# A nanobody against an antibiotic biosynthesis monooxygenase

The site on this antibiotic biosynthesis monooxygenase from Pseudomonadota brings together a helix, neighbouring strands and a proline-rich loop. Nonpolar side chains lie close to charged ones, so a binder must cover greasy surface without stripping water from polar groups that it cannot pair with.

Target sequence: MFKPLIAAVTLALAGGARAQPVVLINPFEVSPGQEEVALRAWEQSAEFLAKQPGYRSTRLHRALLSNARFTFINVAEWDSMEAFEMATRAMQGERREPPPEGVKSNPALYQVIRN

Starting nanobody: EVQLVESGGGLVQPGGSLRLSCAASGRTSSIYGMAWFRQAPGQEREFVAGIDFSNGNILYADSVRGRFTNSRDNSKNTLYLQMNSLRAEDTAVYYCAARTWWWNGLLELSSLYDYWGQGTLVTVSS

This is the structural model for those sequences.
């Protein structure tokens, strides 16, 4: 991996203050009746990721109203892009179960631009 | 324990076409996404096109959208890249990559691909 890995490593080394925290936001569309399956799958991933270097936090949110498109939204904070990438590669090595049927996730990476 | 072998590269004139193939073997049932990356001399490797197997979404880099078509043949575990309207700036070694990561999205992050082919050279020159 040289483009994002090299750039990410270089950013972390060359400018520790420039290595910005990243936020993974992962909305889940969950078919009716599949909520508990989705929660168990999430808990397994969260338990693993919480042990990884650069992990800051994760909070899973449940929709309050039934018309929300996403049943759950996970918001996870990481020290840097590099930390997130290393943690996700480590999780891939654990031989994860296939995604549960009826659960669709759409993760993307963000950074805070306003407080 | 996934192996990827690319083929189909070659020399072609501007405006021409090539079709790249990537044959996957080994534990192919563990693959949740595949992508093409490319690297020109003196440049960093860049994302070209990818398919997320969990939802069927296909993503293209802006520079190739409309000219390249990414597809796969499930019965042969083969990923294809149809490259049309080729330009000199498409000259690069093209790499096939596969990931056992089941999340949707994040197709552009090369660090999330754990299996890579050896590459196939595409040269676009008059």
């Amino acid at each position: 991996m040289f483009k994002p890995l090299i750039a990410a490593v270089t950013l972390a080394l060359a400018g520790g203050a420039r290595a910005q925290p990243v936020v993974l936001i992962n909305p889940f569309e969950v078919s009716p009746g599949q909520e508990e399956v989705a929660l168990r799958a999430w808990e397994q991933s969260a338990e693993f990721l919480a042990k990884q270097p650069g992990y800051r936090s994760t909070r899973l949110h449940r929709a309050l109203l039934s018309n929300a498109r996403f049943t759950f939204i996970n918001v996870a904070e990481w020290d840097s892009m590099e930390a997130f990438e290393m943690a996700t590669r480590a999780m891939q090595g654990e031989r994860r179960e296939p995604p549960p049927e009826g659960v669709k996730s759409n993760p993307a990476l963000y950074q805070v631009i306003r407080n | 324990e996934v192996q990827l072998v690319e083929s189909g590269g070659g020399l072609v004139q501007p405006g021409g076409s090539l079709r790249l193939s990537c044959a996957a073997s080994g534990r192919t049932s563990s693959i949740y996404g595949m992508a093409w990356f490319r690297q020109a001399p003196g440049q960093e490797r860049e994302f070209v096109a990818g398919i997320d197997f969990s939802n069927g979404n296909i993503l293209y880099a802006d520079s190739v959208r409309g000219r390249f078509t990414n597809s796969r043949d499930n019965s042969k575990n083969t990923l294809y890249l149809q490259m049309n309207s080729l330009r000199a700036e498409d000259t690069a070694v093209y790499y096939c990559a596969a990931r056992t990561w089941w999340w949707n999205g994040l197709l552009e992050l090369s660090s999330l691909y754990d299996y890579w082919g050896q590459g196939t050279l595409v040269t676009v020159s008059s």

All structures here are computed, and every effect on binding is judged from those models rather than measured. Numbering runs sequentially along each chain, not by an antibody scheme. The nanobody approaches mainly through its CDR3 loop, where the substitutions lie unless stated otherwise. Each design is compared with the reference, the best design up to that point.

## Trp101→Phe and Leu106→Phe

Binder Trp101 rests on the target helix at Thr88, Met91 and Gln92, while binder Leu106 meets target Phe84, Pro107, Ala108 and Leu109. Both become phenylalanine. The result is a predicted gain, and this design becomes the reference.

Both rings keep the earlier partners, and Phe106 also reaches target Leu24. Fuller coverage of that nonpolar patch is a plausible cause, although the two substitutions are not separated.

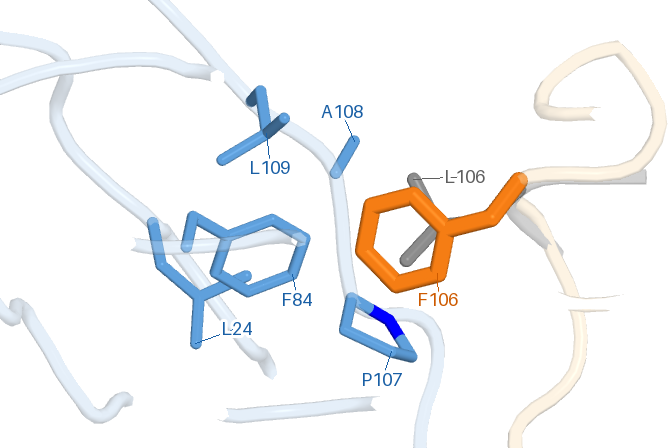
Leu106→Phe beside target Leu24, Phe84 and Pro107, with the old side chain gray, the new one orange and target residues blue. The close-ups each come from a single predicted structure, whose polar contacts are dashed; the discussion ignores those that don't recur across predictions.

## Phe101→Asn and Leu112→Asn

Asparagine replaces binder Phe101, which covers target Thr88, Met91 and Gln92, and binder Leu112, which also touches Thr88. Predicted binding is much weaker, and the reference stands.

No reliable complex emerges. Amides are costly to bury without hydrogen-bond partners and probably make poor replacements for hydrocarbon against this helix.

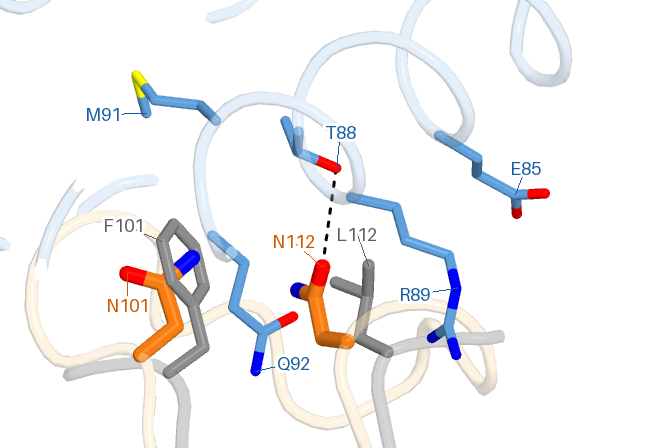
Phe101→Asn and Leu112→Asn near target Thr88, Met91 and Gln92.

## Tyr32→Ala and Phe101→Leu

Binder Tyr32, in CDR1, only grazes target Pro98. It is cut back to alanine, while the helix-facing Phe101 becomes leucine. This design is predicted to bind worse and is set aside.

Leu101 retains the helix contacts, and binder Trp103 picks up target Leu49, but Ala32 makes no lasting contact. Removal of the tyrosine is the likelier cause, though the pair cannot establish this.

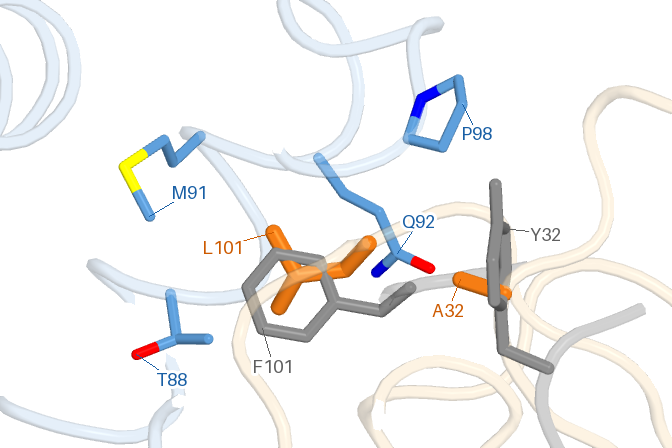
Tyr32→Ala and Phe101→Leu with target Thr88, Met91, Gln92 and Pro98.

## Trp103→Tyr and Phe106→Trp

Binder Trp103 lies against target Leu24, Phe84, Met91 and Pro107, overlapping the patch under Phe106. The first ring shrinks and the second grows. The modelled interaction gets weaker, so neither change is kept.

The nanobody shifts: Tyr103 touches only target Thr88, and Trp106 finds no new partners. Binder Asn104 trades its hydrogen bond to the backbone of target Ser105 for one to the side chain. The bulkier ring or the buried hydroxyl could be responsible.

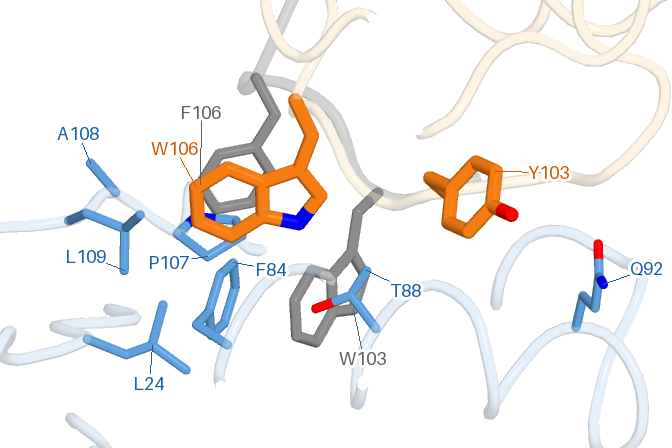
Trp103→Tyr and Phe106→Trp among target Leu24, Phe84, Thr88 and Pro107.

## Asn104→Pro and Tyr115→Ile

Binder Asn104, hydrogen-bonded to the backbone of target Ser105, becomes proline. Tyr115, which has no stable target contact, becomes isoleucine. Predicted binding is stronger, and the pair passes into the reference.

Pro104 gives up the hydrogen bond and settles against target Pro107, while Ile115 also lacks a steady partner. Proline restricts the backbone and might help shape the loop, but an indirect effect of Ile115 is possible too.

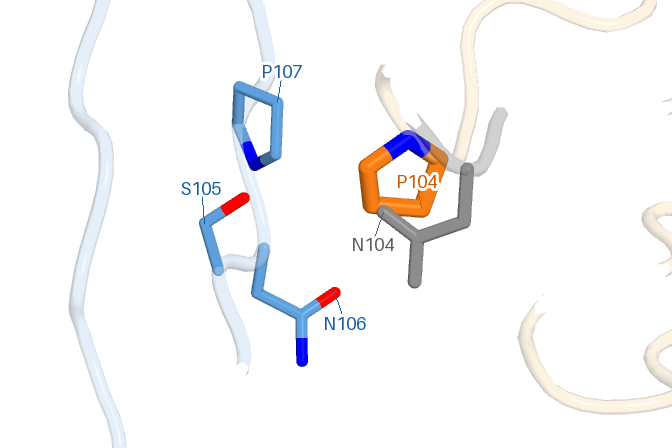
Asn104→Pro beside target Ser105, Asn106 and Pro107.

## Arg99→Leu and Phe106→Thr

Binder Arg99, in marginal contact with target Gln92, becomes leucine, and Phe106, on target Phe84 and Pro107 to Leu109, becomes threonine. A large predicted loss follows, leaving the reference unchanged.

The model cannot place the nanobody with confidence. Small, partly polar threonine probably covers the patch poorly, and the missing arginine may also matter.

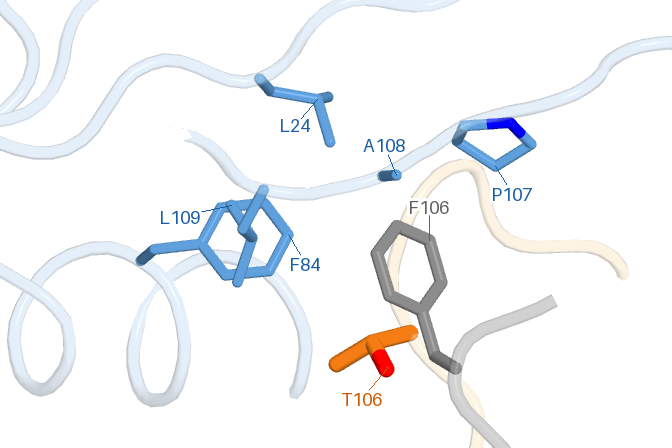
Phe106→Thr against target Leu24, Phe84, Pro107 and Leu109.

## Tyr113→Lys

Binder Tyr113 forms a hydrogen bond to target Arg89 through its backbone. With lysine here, the design is predicted to bind far worse and is dropped.

No dependable pose remains. Lysine has the same backbone atoms, so the cause presumably lies in the side chain: the ring may support the loop, or a positive charge may be unwelcome near Arg89.

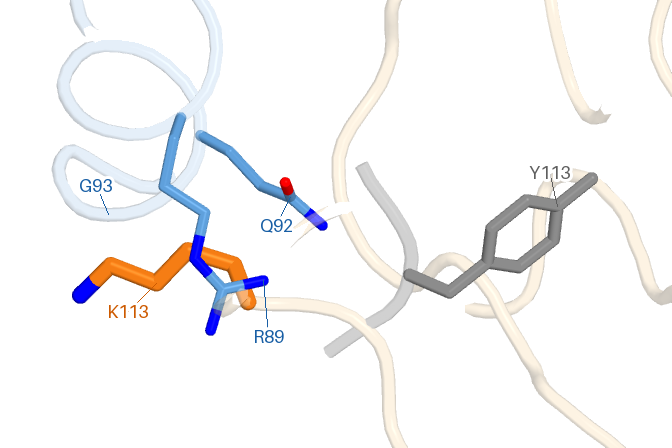
Tyr113→Lys laid onto the earlier design's pose, near target Arg89, Gln92 and Gly93.

## Ser111→Asp

Aspartate replaces binder Ser111, which hydrogen-bonds to target Glu85 and, through its backbone, to target Arg89. Predicted binding is weaker, and serine stays.

Asp111 forms a salt bridge with Arg89, but the pose moves and both original bonds disappear, along with one from binder Asp114 to target Gln92. Binder Trp102 gains a bond to the backbone of target Glu97. A hydroxyl can donate to Glu85 whereas a carboxylate repels it, which may outweigh the new ion pair.

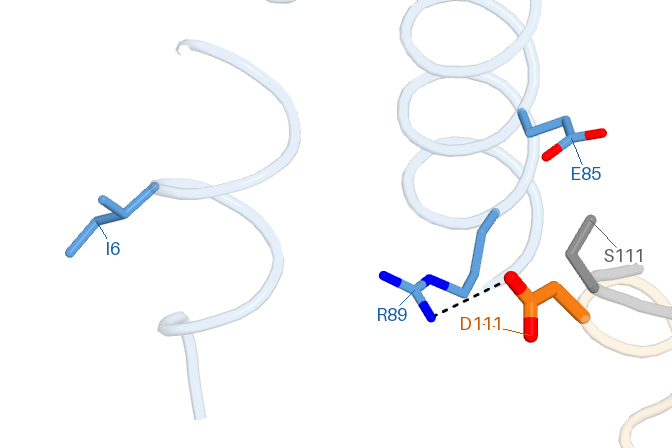
Ser111→Asp with target Glu85 and Arg89.

## Trp102→Glu and Ser110→Ile

Binder Trp102 lies along target Glu97, Pro98 and Pro99 and hydrogen-bonds to the backbone of Arg96. It becomes glutamate, while Ser110, with no persistent contact, becomes isoleucine. Predicted binding is essentially unchanged, and the reference is retained.

In a shifted pose, Glu102 pairs with the charge of Arg96 and still touches Pro99, which binder Tyr32 now meets too. Hydrogen bonds from binder Ser111 and Asp114 to the helix are lost. The gains and losses appear to cancel.

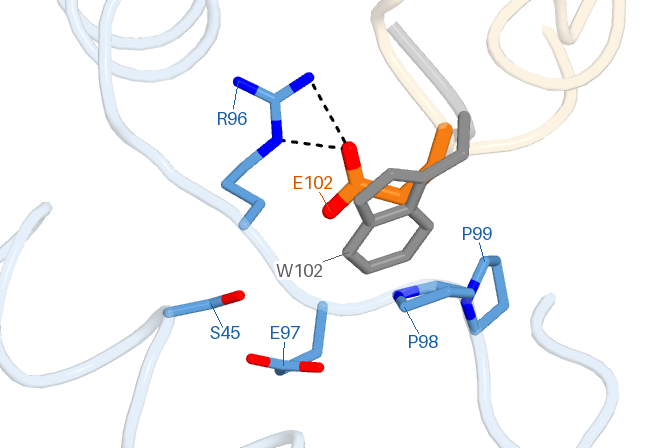
Trp102→Glu along target Arg96, Glu97, Pro98 and Pro99.

## Phe101→Leu

Binder Phe101, now resting on target Thr88 and Gln92, is changed to leucine on its own. The modelled interaction is about as strong as before, so phenylalanine remains.

Leucine keeps both partners, and binder Trp103 adds contact with Thr88. Aromaticity therefore seems optional here, which points to Tyr32→Ala as the source of the earlier paired loss.

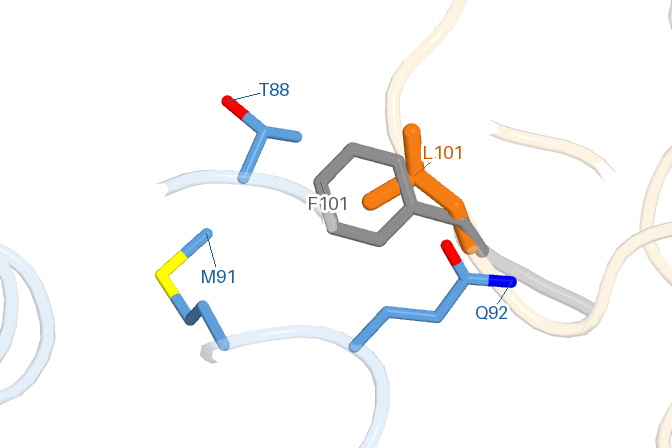
Phe101→Leu against target Thr88, Met91 and Gln92.

## Phe101→Glu

The same binder ring on target Thr88 and Gln92 now gives way to glutamate. The predicted loss is large, and the substitution is discarded.

The complex has no well-defined arrangement. Since leucine is tolerated, the likely difficulty is the cost of removing water from a carboxylate pressed against the helix.

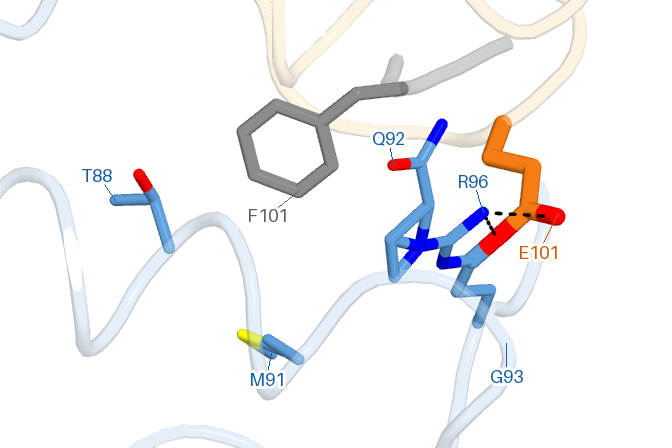
Phe101→Glu near target Thr88, Met91, Gln92 and Arg96.

## Arg99→Asp and Phe106→Leu

The charge of binder Arg99, at the edge of target Gln92, is reversed, and Phe106, on the patch around target Phe84, returns to leucine. The modelled interaction gets much weaker, and the reference holds.

No credible pose is found. Leu106 is compatible with the starting complex, so suspicion falls on Asp99, although the arginine's faint contact does not explain so large an effect.

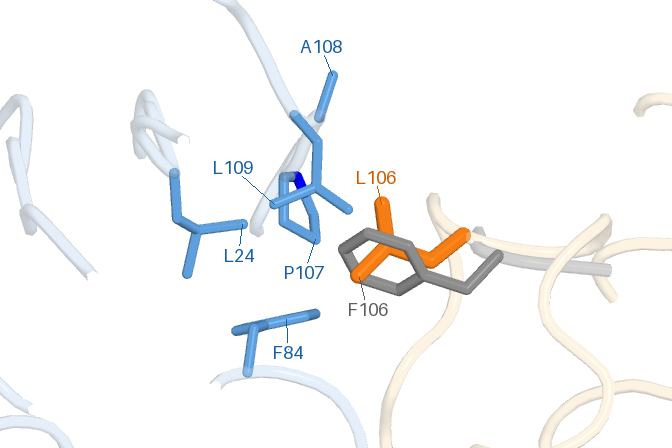
Phe106→Leu beside target Leu24, Phe84, Pro107 and Leu109.

## Arg99→Tyr and Phe106→Gly

Tyrosine takes the place of binder Arg99 beside target Gln92, and glycine removes the Phe106 ring from target Phe84 and its neighbours. This design is predicted to bind much worse and goes no further.

Again the placement is uncertain. Glycine presumably leaves the patch bare and loosens the loop. Because each Arg99 substitution accompanies one at 106, their costs remain entangled.

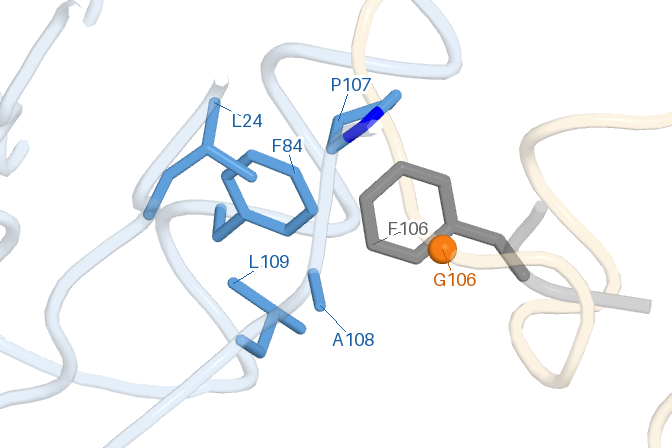
Phe106→Gly with target Leu24, Phe84, Pro107 and Leu109.

## Tyr32→Thr and Leu109→Val

Binder Tyr32, brushing target Pro98, and binder Leu109, lying against target Glu85, both become smaller, branched residues. Predicted binding is far weaker, and both originals stay.

Val109 still touches Glu85, but Thr32 has no steady partner. The pose shifts, and binder Trp102 loses its bond to target Arg96 and its contact with Glu97. Tyr32 may brace the neighbouring CDR3, consistent with the alanine design, though valine could contribute.

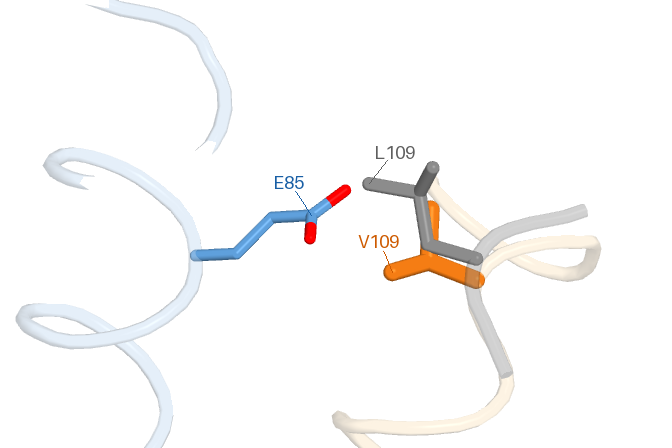
Leu109→Val beside target Glu85.

## Trp103→Leu

Binder Trp103 has broad contact with target Leu24, Leu49, Phe84, Met91 and Pro107. Replacing it with leucine gives a predicted gain, and this design becomes the reference.

Leu103 touches only target Thr88. As the nanobody resettles, binder Phe101 leaves Thr88, and Trp102 lies against target Arg96 instead of bonding to its backbone. The contacts do not explain the gain. Tyr103 also meets only Thr88, in a design with weaker predicted binding, so that contact is no guarantee. A smaller, wholly nonpolar side chain may simply let the loop seat better.

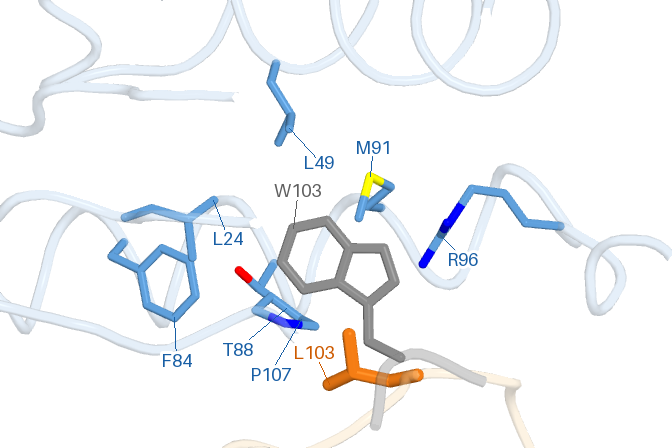
Trp103→Leu among target Leu24, Leu49, Phe84, Thr88, Met91 and Pro107.

## Phe101→Asp and Leu112→Ser

Binder Phe101 now touches target Arg89 and Gln92, and binder Leu112 touches Thr88 and Arg89. They become aspartate and serine. The modelled interaction weakens sharply, and neither is adopted.

No convincing complex forms, even with Arg89 nearby as a possible partner for aspartate. As with the asparagine pair, the loss of nonpolar cover on the helix is the probable cause.

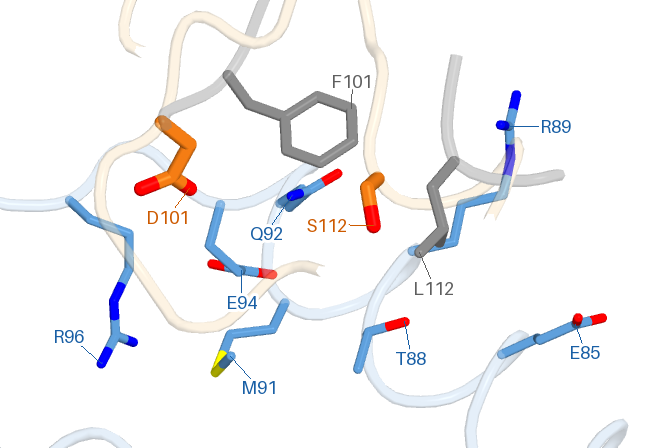
Phe101→Asp and Leu112→Ser near target Thr88, Arg89, Met91 and Gln92.

## Phe101→Trp

Binder Phe101, on target Arg89 and Gln92, returns to the tryptophan of the starting sequence. The design is predicted to bind better and takes over as the reference.

The indole keeps both partners and extends to target Thr88 and Met91, plausibly regaining helix surface left uncovered after Trp103→Leu. This hints that the first design's gain comes from Phe106, although the best size at 101 may depend on its neighbours.

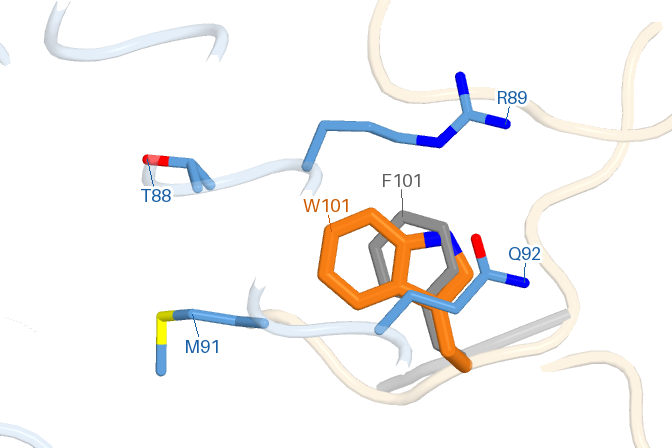
Phe101→Trp across target Thr88, Arg89, Met91 and Gln92.

## Pro104→Asn and Ile115→Tyr

Binder Pro104, against target Pro107, and Ile115, without a stable contact, both revert to their starting residues. There is no appreciable change in predicted binding, and the reference stays.

Asn104 touches Pro107 and hydrogen-bonds to both the backbone and side chain of target Ser105, while Tyr115 has no lasting partner. These bonds may offset whatever proline offers. The pair's earlier advantage apparently depends on the surrounding loop.

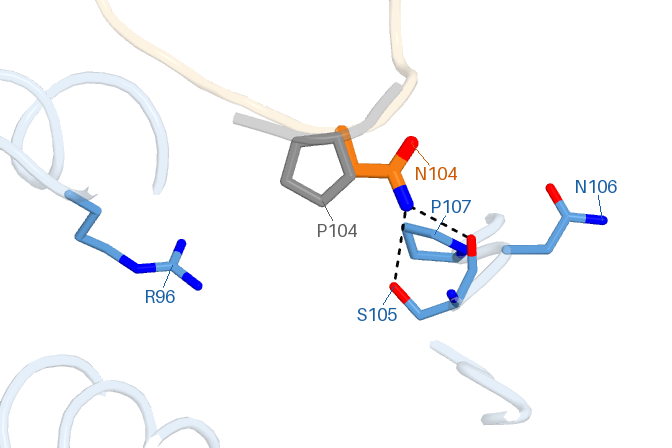
Pro104→Asn beside target Ser105, Asn106 and Pro107.

## What this target wants from a binder

The best design overall carries Trp103→Leu, Asn104→Pro, Leu106→Phe and Tyr115→Ile, with Trp101 restored. It is predicted to bind far better than the starting nanobody, and its interface is modelled with confidence.

Final nanobody: EVQLVESGGGLVQPGGSLRLSCAASGRTSSIYGMAWFRQAPGQEREFVAGIDFSNGNILYADSVRGRFTNSRDNSKNTLYLQMNSLRAEDTAVYYCAARTWWLPGFLELSSLYDIWGQGTLVTVSS

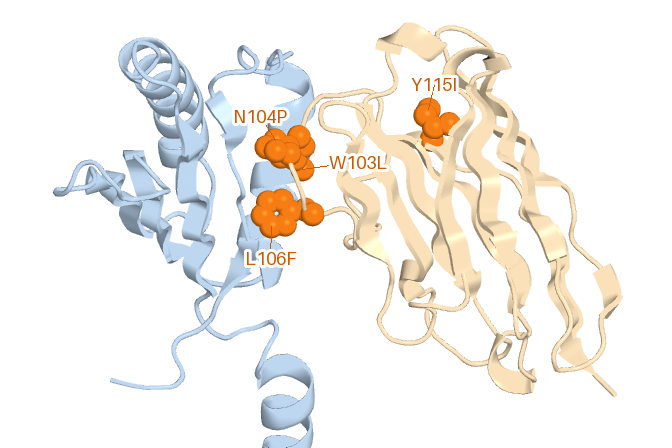
The whole final complex, with the target pale blue, the binder pale orange and side chains that differ from the start as orange spheres.

The predictions favor nonpolar cover in two places. On the target helix, binder position 101 needs a sizeable hydrophobic side chain across Thr88 to Gln92, preferably tryptophan when 103 is leucine, with binder Leu112 alongside. On the patch of target Leu24, Phe84 and Pro107 to Leu109, they favor phenylalanine at binder position 106, though the evidence comes from paired substitutions.

Around these anchors, binder Ser111 supplies a neutral hydrogen-bond donor to target Glu85, and Asp114 bonds to target Gln92. Binder Trp102 covers the target loop from Arg96 to Pro99, but that position seems more permissive, as does 104, where proline and asparagine both serve.

The models disfavor acidic or small polar residues at binder position 101, aspartate at 111 and lysine at 113. They also suggest keeping binder Tyr32 and Arg99: despite their light contacts, every design that replaces either is predicted to bind worse.